The starting design was an antibody Fv directed at human melanoma-derived growth regulatory protein. All structures and binding outcomes described here were computed, not measured.

Target sequence: GPMPKLADRKLCADQECSHPISMAVALQDYMAPDCRFLTIHRGQVVYVFSKLKGRGRLFWGGSVQGDYYGDLAARLGYFPSSIVREDQTLKPGKVDVKTDKWDFYCQ

Starting design: VH: QVQLVQSGAEVKKPGASVKVSCKAFGYTFEDSNIHWVRQAPGQGLEWVGWILIFLALTNYAQKFQGRVTMTRDTSISTAYMELSRLRSDDTAVYYCARMYLDINDPDNEHYWGQGTMVTVSS VL: DIQMTQSPSSVSASVGDRVTIACRASQSIRKYLNWYQQRPGKAPQLLIYAASKLQSGVPSRFSGSGSGTDFTLTINSLQPEDFATYYCQQSLDYPYTFGGGTKLEIK

Residues are numbered sequentially along each chain, and binder residues are marked VH or VL.

CDR-H2 laid VH Trp50, Leu52, Phe54 and Leu55 over a largely nonpolar patch that included target Tyr30, Phe59, Pro80 and Ile83. VH Asp31 and Glu109 formed salt bridges with target Arg57, and VH Asp102 paired with target Lys51. VL Arg30, Tyr32 and Leu92 met the target strand running from Arg85 to Asp87.

## Mutant 1: VL R30L

The CDR-L1 edit VL R30L was predicted to leave binding about the same and was not kept. The arginine had formed a salt bridge with target Asp87 and hydrogen-bonded to its backbone, but it also sat near the positive charge of target Arg85. Leucine made no lasting contact. Relief of that repulsion, along with new contacts between VH Ile103 and target Glu86, may have offset the loss.

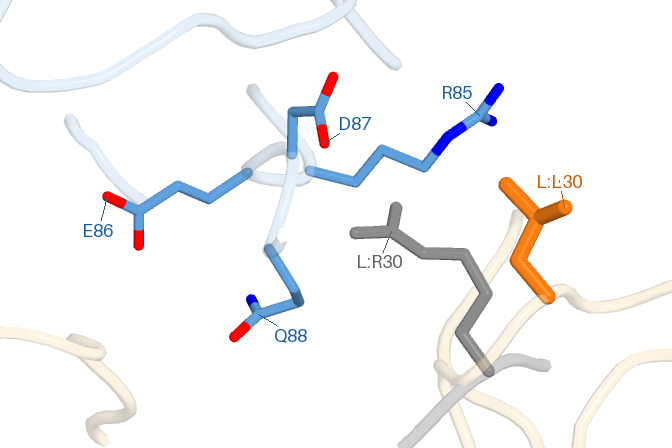
VL R30L is shown with the old side chain in gray, the new one in orange, and target Arg85, Glu86, Asp87 and Gln88 in blue. Each close-up shows one of several predicted models, with close polar atoms joined by dashes; the discussion ignores those that don't recur across predictions.

## Mutant 2: VH D31Y

Predicted binding hardly changed with VH D31Y in CDR-H1, so the aspartate stayed. Its salt bridge to target Arg57 gave way to tyrosine packing against target Arg55 and Leu58. This looked like an even trade of charge pairing for surface contact on the same target loop.

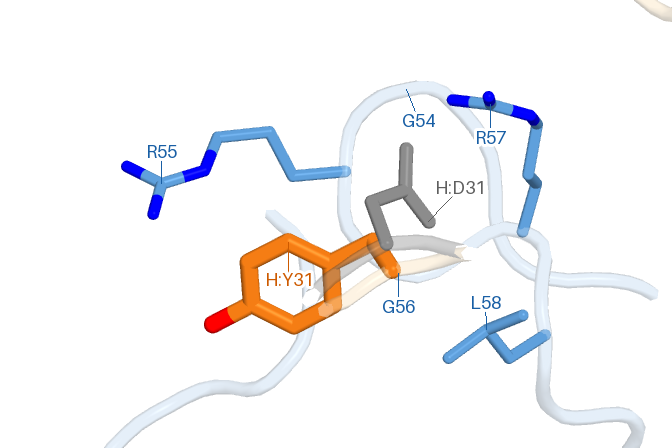
VH D31Y is shown beside the target loop from Gly54 to Leu58.

## Mutant 3: VH L52Y

VH L52Y, in CDR-H2, was predicted to impair binding severely and was discarded. Leucine had rested against target Pro80, a good nonpolar match. The mutant could not be placed reliably on the target, so its contacts were unknown. A larger ring with a polar tip may simply not have fitted.

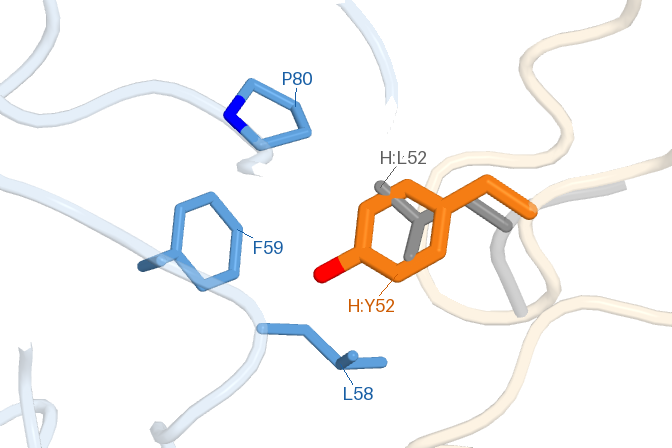
VH L52Y is shown with target Leu58, Phe59 and Pro80.

## Mutant 4: VH W50Y

With VH W50Y in CDR-H2, predicted binding stayed level, and the edit was not carried forward. Tryptophan had covered target Gln28, Ser82 and Ile83. Tyrosine still lay against target Ser82 and formed hydrogen bonds to it and to target Gln28, which plausibly made up for the smaller ring.

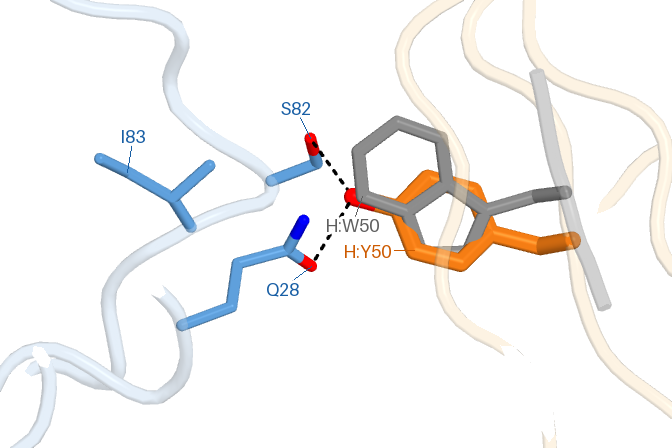
VH W50Y is shown with target Gln28, Ser82 and Ile83.

## Mutant 5: VH D102F

The CDR-H3 edit VH D102F was predicted to impair binding greatly and was dropped. Aspartate had formed a salt bridge with target Lys51, despite lying near the negative charge of target Glu86. With phenylalanine there was no trustworthy model of the complex. Either the lost charge or the added bulk could have been responsible.

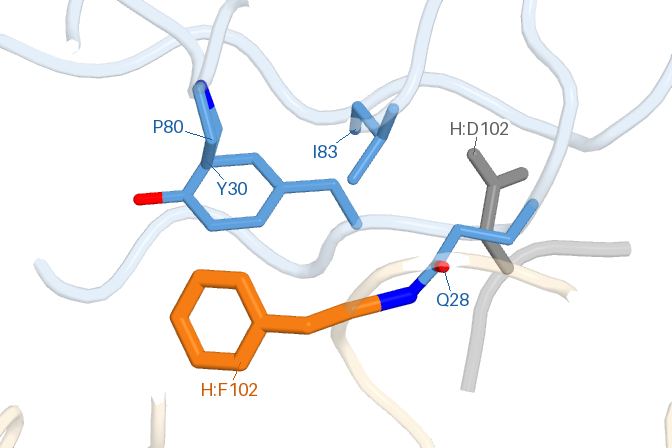
VH D102F is shown with the old binder laid onto the new pose, near target Gln28, Tyr30, Pro80 and Ile83.

## Mutant 6: VH D102V

VH D102V put a smaller nonpolar residue at the same site, and it too was predicted to impair binding greatly. The binder's placement was again uncertain, and aspartate was retained. Since valine is close to aspartate in size, the missing charge pair with target Lys51 was a likelier explanation for both mutants than bulk alone.

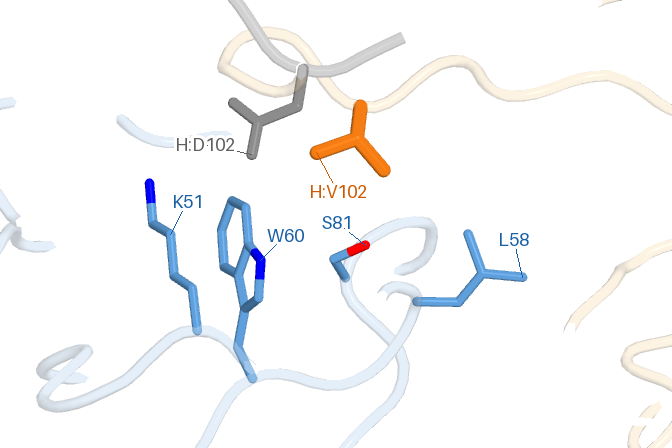
VH D102V is shown with target Lys51, Leu58, Trp60 and Ser81.

## Mutant 7: VL R30Y

VL R30Y made no appreciable difference to predicted binding and was set aside. Like leucine, tyrosine gave up the interactions with target Asp87 and found no stable partner. It also removed the positive charge beside target Arg85, so loss and relief may again have balanced in this background.

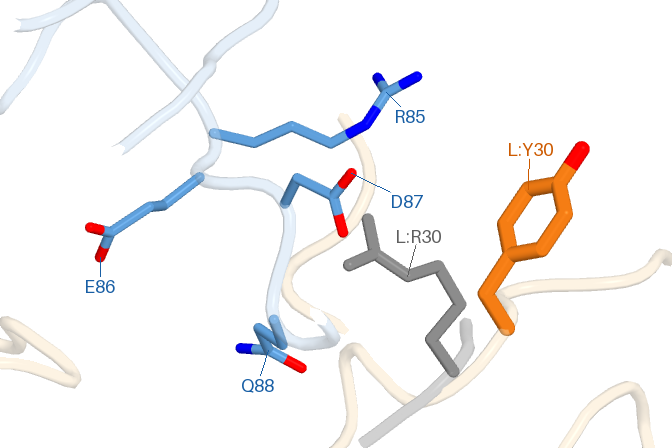
VL R30Y is shown beside target residues Arg85 to Gln88.

## Mutant 8: VH W50L

VH W50L was predicted to impair binding sharply, leaving the starting design as the best design so far. Tryptophan had spanned target Gln28, Ser82 and Ile83, whereas the leucine mutant had no dependable bound arrangement. Because tyrosine had been tolerated, the position seemed to need a broad aromatic face, which leucine lacks.

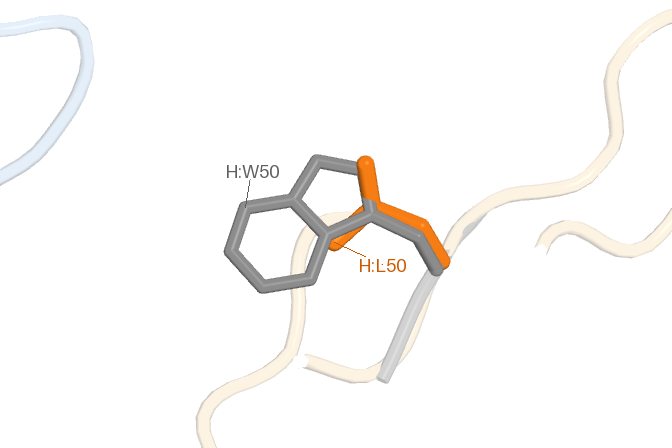
VH W50L is shown with the old binder laid onto the new pose and no target residue close enough to draw.

## Mutant 9: VH L55Q

The CDR-H2 edit VH L55Q was predicted to improve binding greatly, and this mutant became the best design so far. Leucine had touched target Tyr30 and Phe59. Glutamine stayed against target Tyr30, hydrogen-bonded to it and reached target Pro33. Next door, VH Phe54 gained packing against target Leu6 and Phe37. Glutamine probably suited the site because its methylene groups can pack while its amide meets a polar partner.

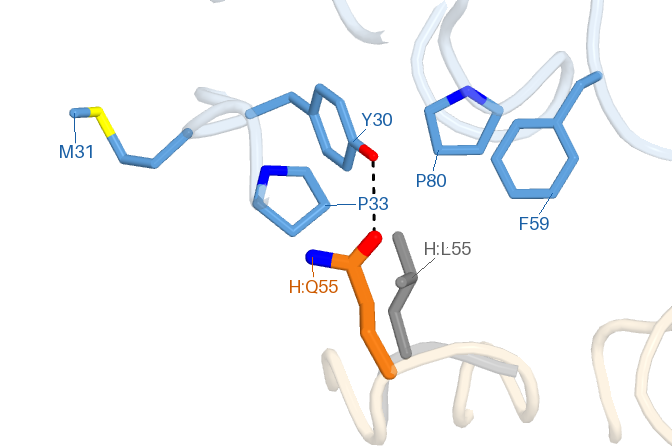
VH L55Q is shown with target Tyr30, Met31, Pro33, Phe59 and Pro80.

## Mutant 10: VH Q55V

Compared with the new best design so far, VH Q55V was predicted to impair binding heavily, so glutamine stayed. Valine still touched target Pro33 but lost both the hydrogen bond and the packing with target Tyr30, and VH Leu57 also came away from that residue. Together with the leucine result, this suggested that reach and a polar end both mattered.

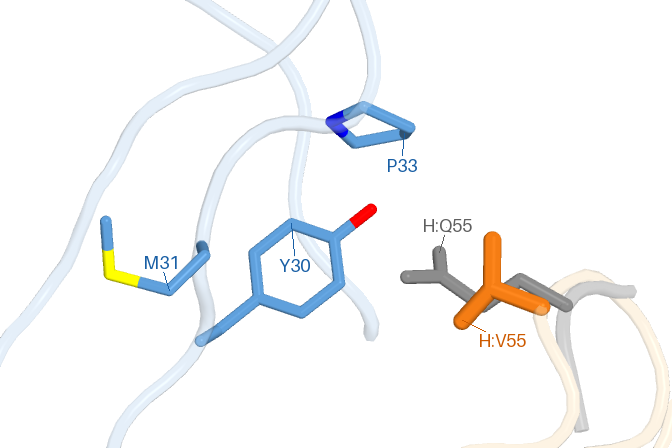
VH Q55V is shown with target Tyr30, Met31 and Pro33.

## Mutant 11: VH L101N

VH L101N, in CDR-H3, was predicted to improve binding and was carried forward alongside VH L55Q. Neither leucine nor asparagine held a steady contact with the target in this comparison, and some interactions elsewhere disappeared, including a hydrogen bond from VH Tyr100 to target Trp60. The contacts did not explain the gain, though a polar residue may have better suited the loop's shape or exposure.

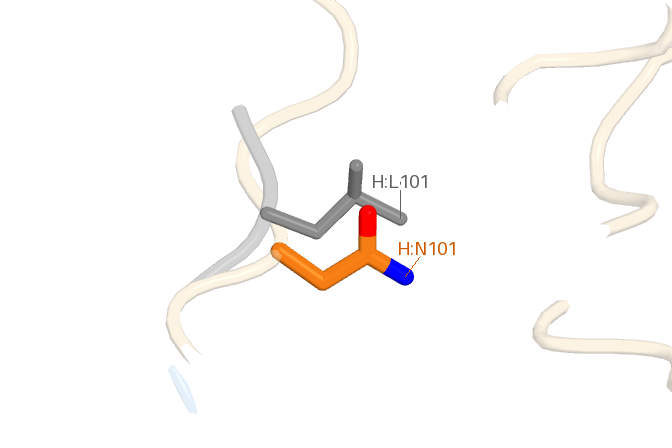
VH L101N is shown with no target residue near enough to draw.

## Mutant 12: VL R30Y

Made again on the design carrying both VH edits, VL R30Y was predicted to impair binding and was rejected. As before, tyrosine lost the salt bridge, packing and backbone hydrogen bond with target Asp87. This time VH Phe54 also lost contact with target Leu6. The local changes matched those of mutant 7, so the arginine's value apparently depended on the rest of the interface.

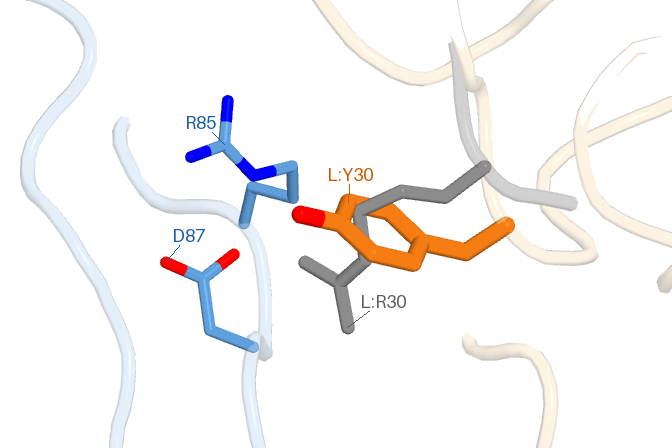
VL R30Y is shown with target Arg85 and Asp87.

## Mutant 13: VH Y100Q

The CDR-H3 edit VH Y100Q was predicted to impair binding, and tyrosine was kept. In this background both side chains only grazed target Arg57. The mutant even gained hydrogen bonds elsewhere, such as one from VH Asn104 to target Thr89, so the contacts offered no clear reason for the decline.

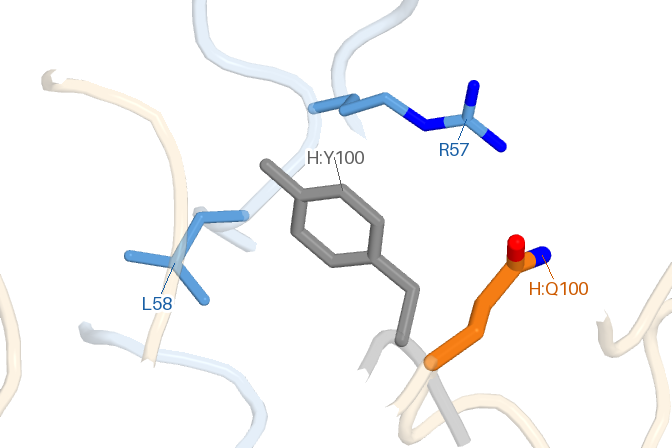
VH Y100Q is shown with target Arg57 and Leu58.

## Mutant 14: VL D93E

Binding was predicted to be essentially unchanged by VL D93E in CDR-L3, and the edit was not adopted. Aspartate had formed a salt bridge with target Arg42, while the longer glutamate merely brushed target Arg85. Either that bridge contributed little, or a new one between VH Asp107 and target Arg57 compensated.

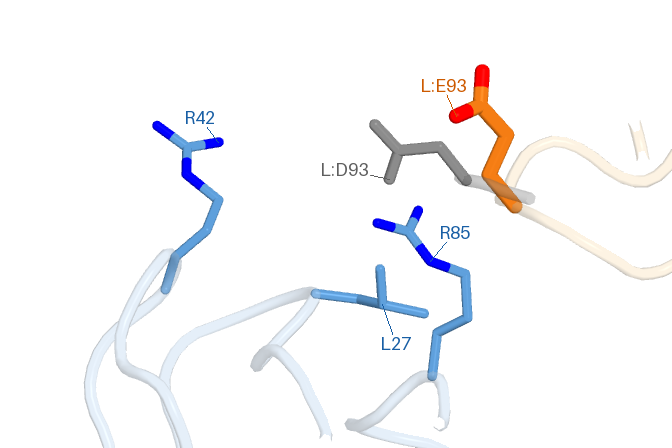
VL D93E is shown with target Leu27, Arg42 and Arg85.

## Mutant 15: VL L92Y

VL L92Y, in CDR-L3, was predicted to improve binding and joined the two VH edits in the best design so far. Leucine and tyrosine both lay against target Arg85 and hydrogen-bonded to it through their backbone, so no new contact accounted for the gain. An aromatic ring can stack favorably on arginine's flat, charged end, which may have made the same contact more valuable.

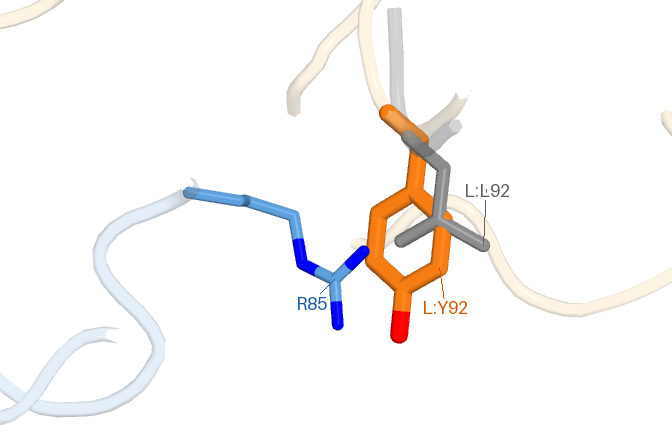
VL L92Y is shown with target Arg85.

## Mutant 16: VH Y100D

VH Y100D left predicted binding about where it was and was not kept. In the best design so far, tyrosine now packed against target Arg57 and hydrogen-bonded to it. Aspartate replaced those contacts with a salt bridge. Its charge may have compensated for the missing ring in a way neutral glutamine could not, although the two edits were made on different backgrounds.

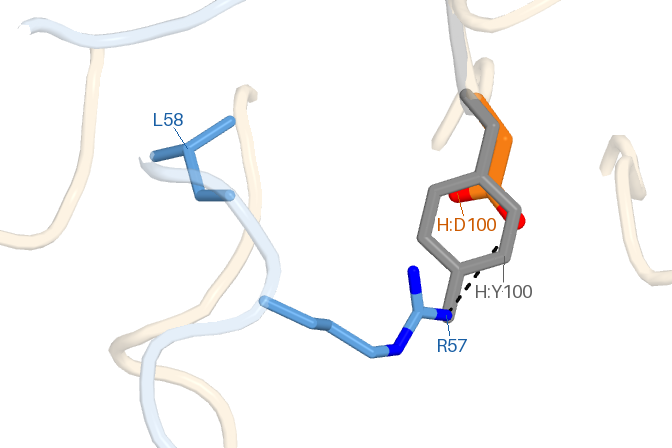
VH Y100D is shown with target Arg57 and Leu58.

## The resulting design

The best design overall carried VH L55Q, VH L101N and VL L92Y. Together they were predicted to improve binding greatly over the start, and the interface was modelled with confidence.

Final design: VH: QVQLVQSGAEVKKPGASVKVSCKAFGYTFEDSNIHWVRQAPGQGLEWVGWILIFQALTNYAQKFQGRVTMTRDTSISTAYMELSRLRSDDTAVYYCARMYNDINDPDNEHYWGQGTMVTVSS VL: DIQMTQSPSSVSASVGDRVTIACRASQSIRKYLNWYQQRPGKAPQLLIYAASKLQSGVPSRFSGSGSGTDFTLTINSLQPEDFATYYCQQSYDYPYTFGGGTKLEIK

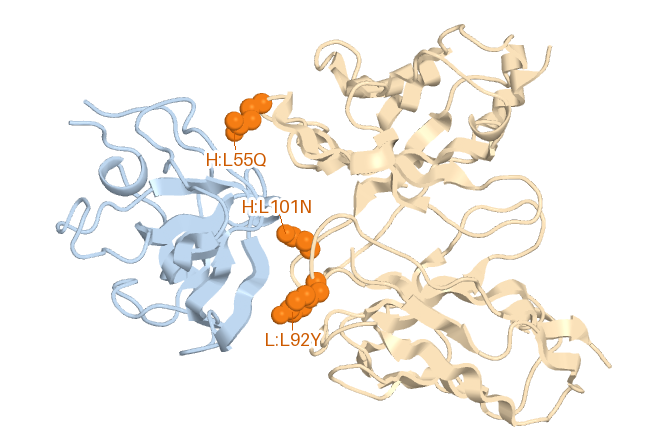
The whole final complex is shown with the target in pale blue, the binder in pale orange and the side chains that differ from the start as orange spheres.

## What this target wants from a binder

In CDR-H2, the predictions favored an aromatic residue at VH 50 against target Gln28 and Ser82, leucine at VH 52 on target Pro80, and glutamine at VH 55 to pack and hydrogen-bond with target Tyr30. In CDR-H3, they favored aspartate at VH 102 opposite target Lys51, asparagine over leucine at VH 101, and either tyrosine or aspartate at VH 100 beside target Arg57. Along the target strand, they preferred tyrosine at VL 92 against target Arg85 and, once the VH edits were present, arginine at VL 30 against target Asp87. VH 31 tolerated tyrosine, and VL 93 tolerated glutamate.

The choices most strongly disfavored were a nonpolar residue at VH 102, leucine at VH 50, tyrosine at VH 52, and leucine or valine at VH 55. Glutamine at VH 100 and, in the improved background, tyrosine at VL 30 carried smaller but clear predicted costs.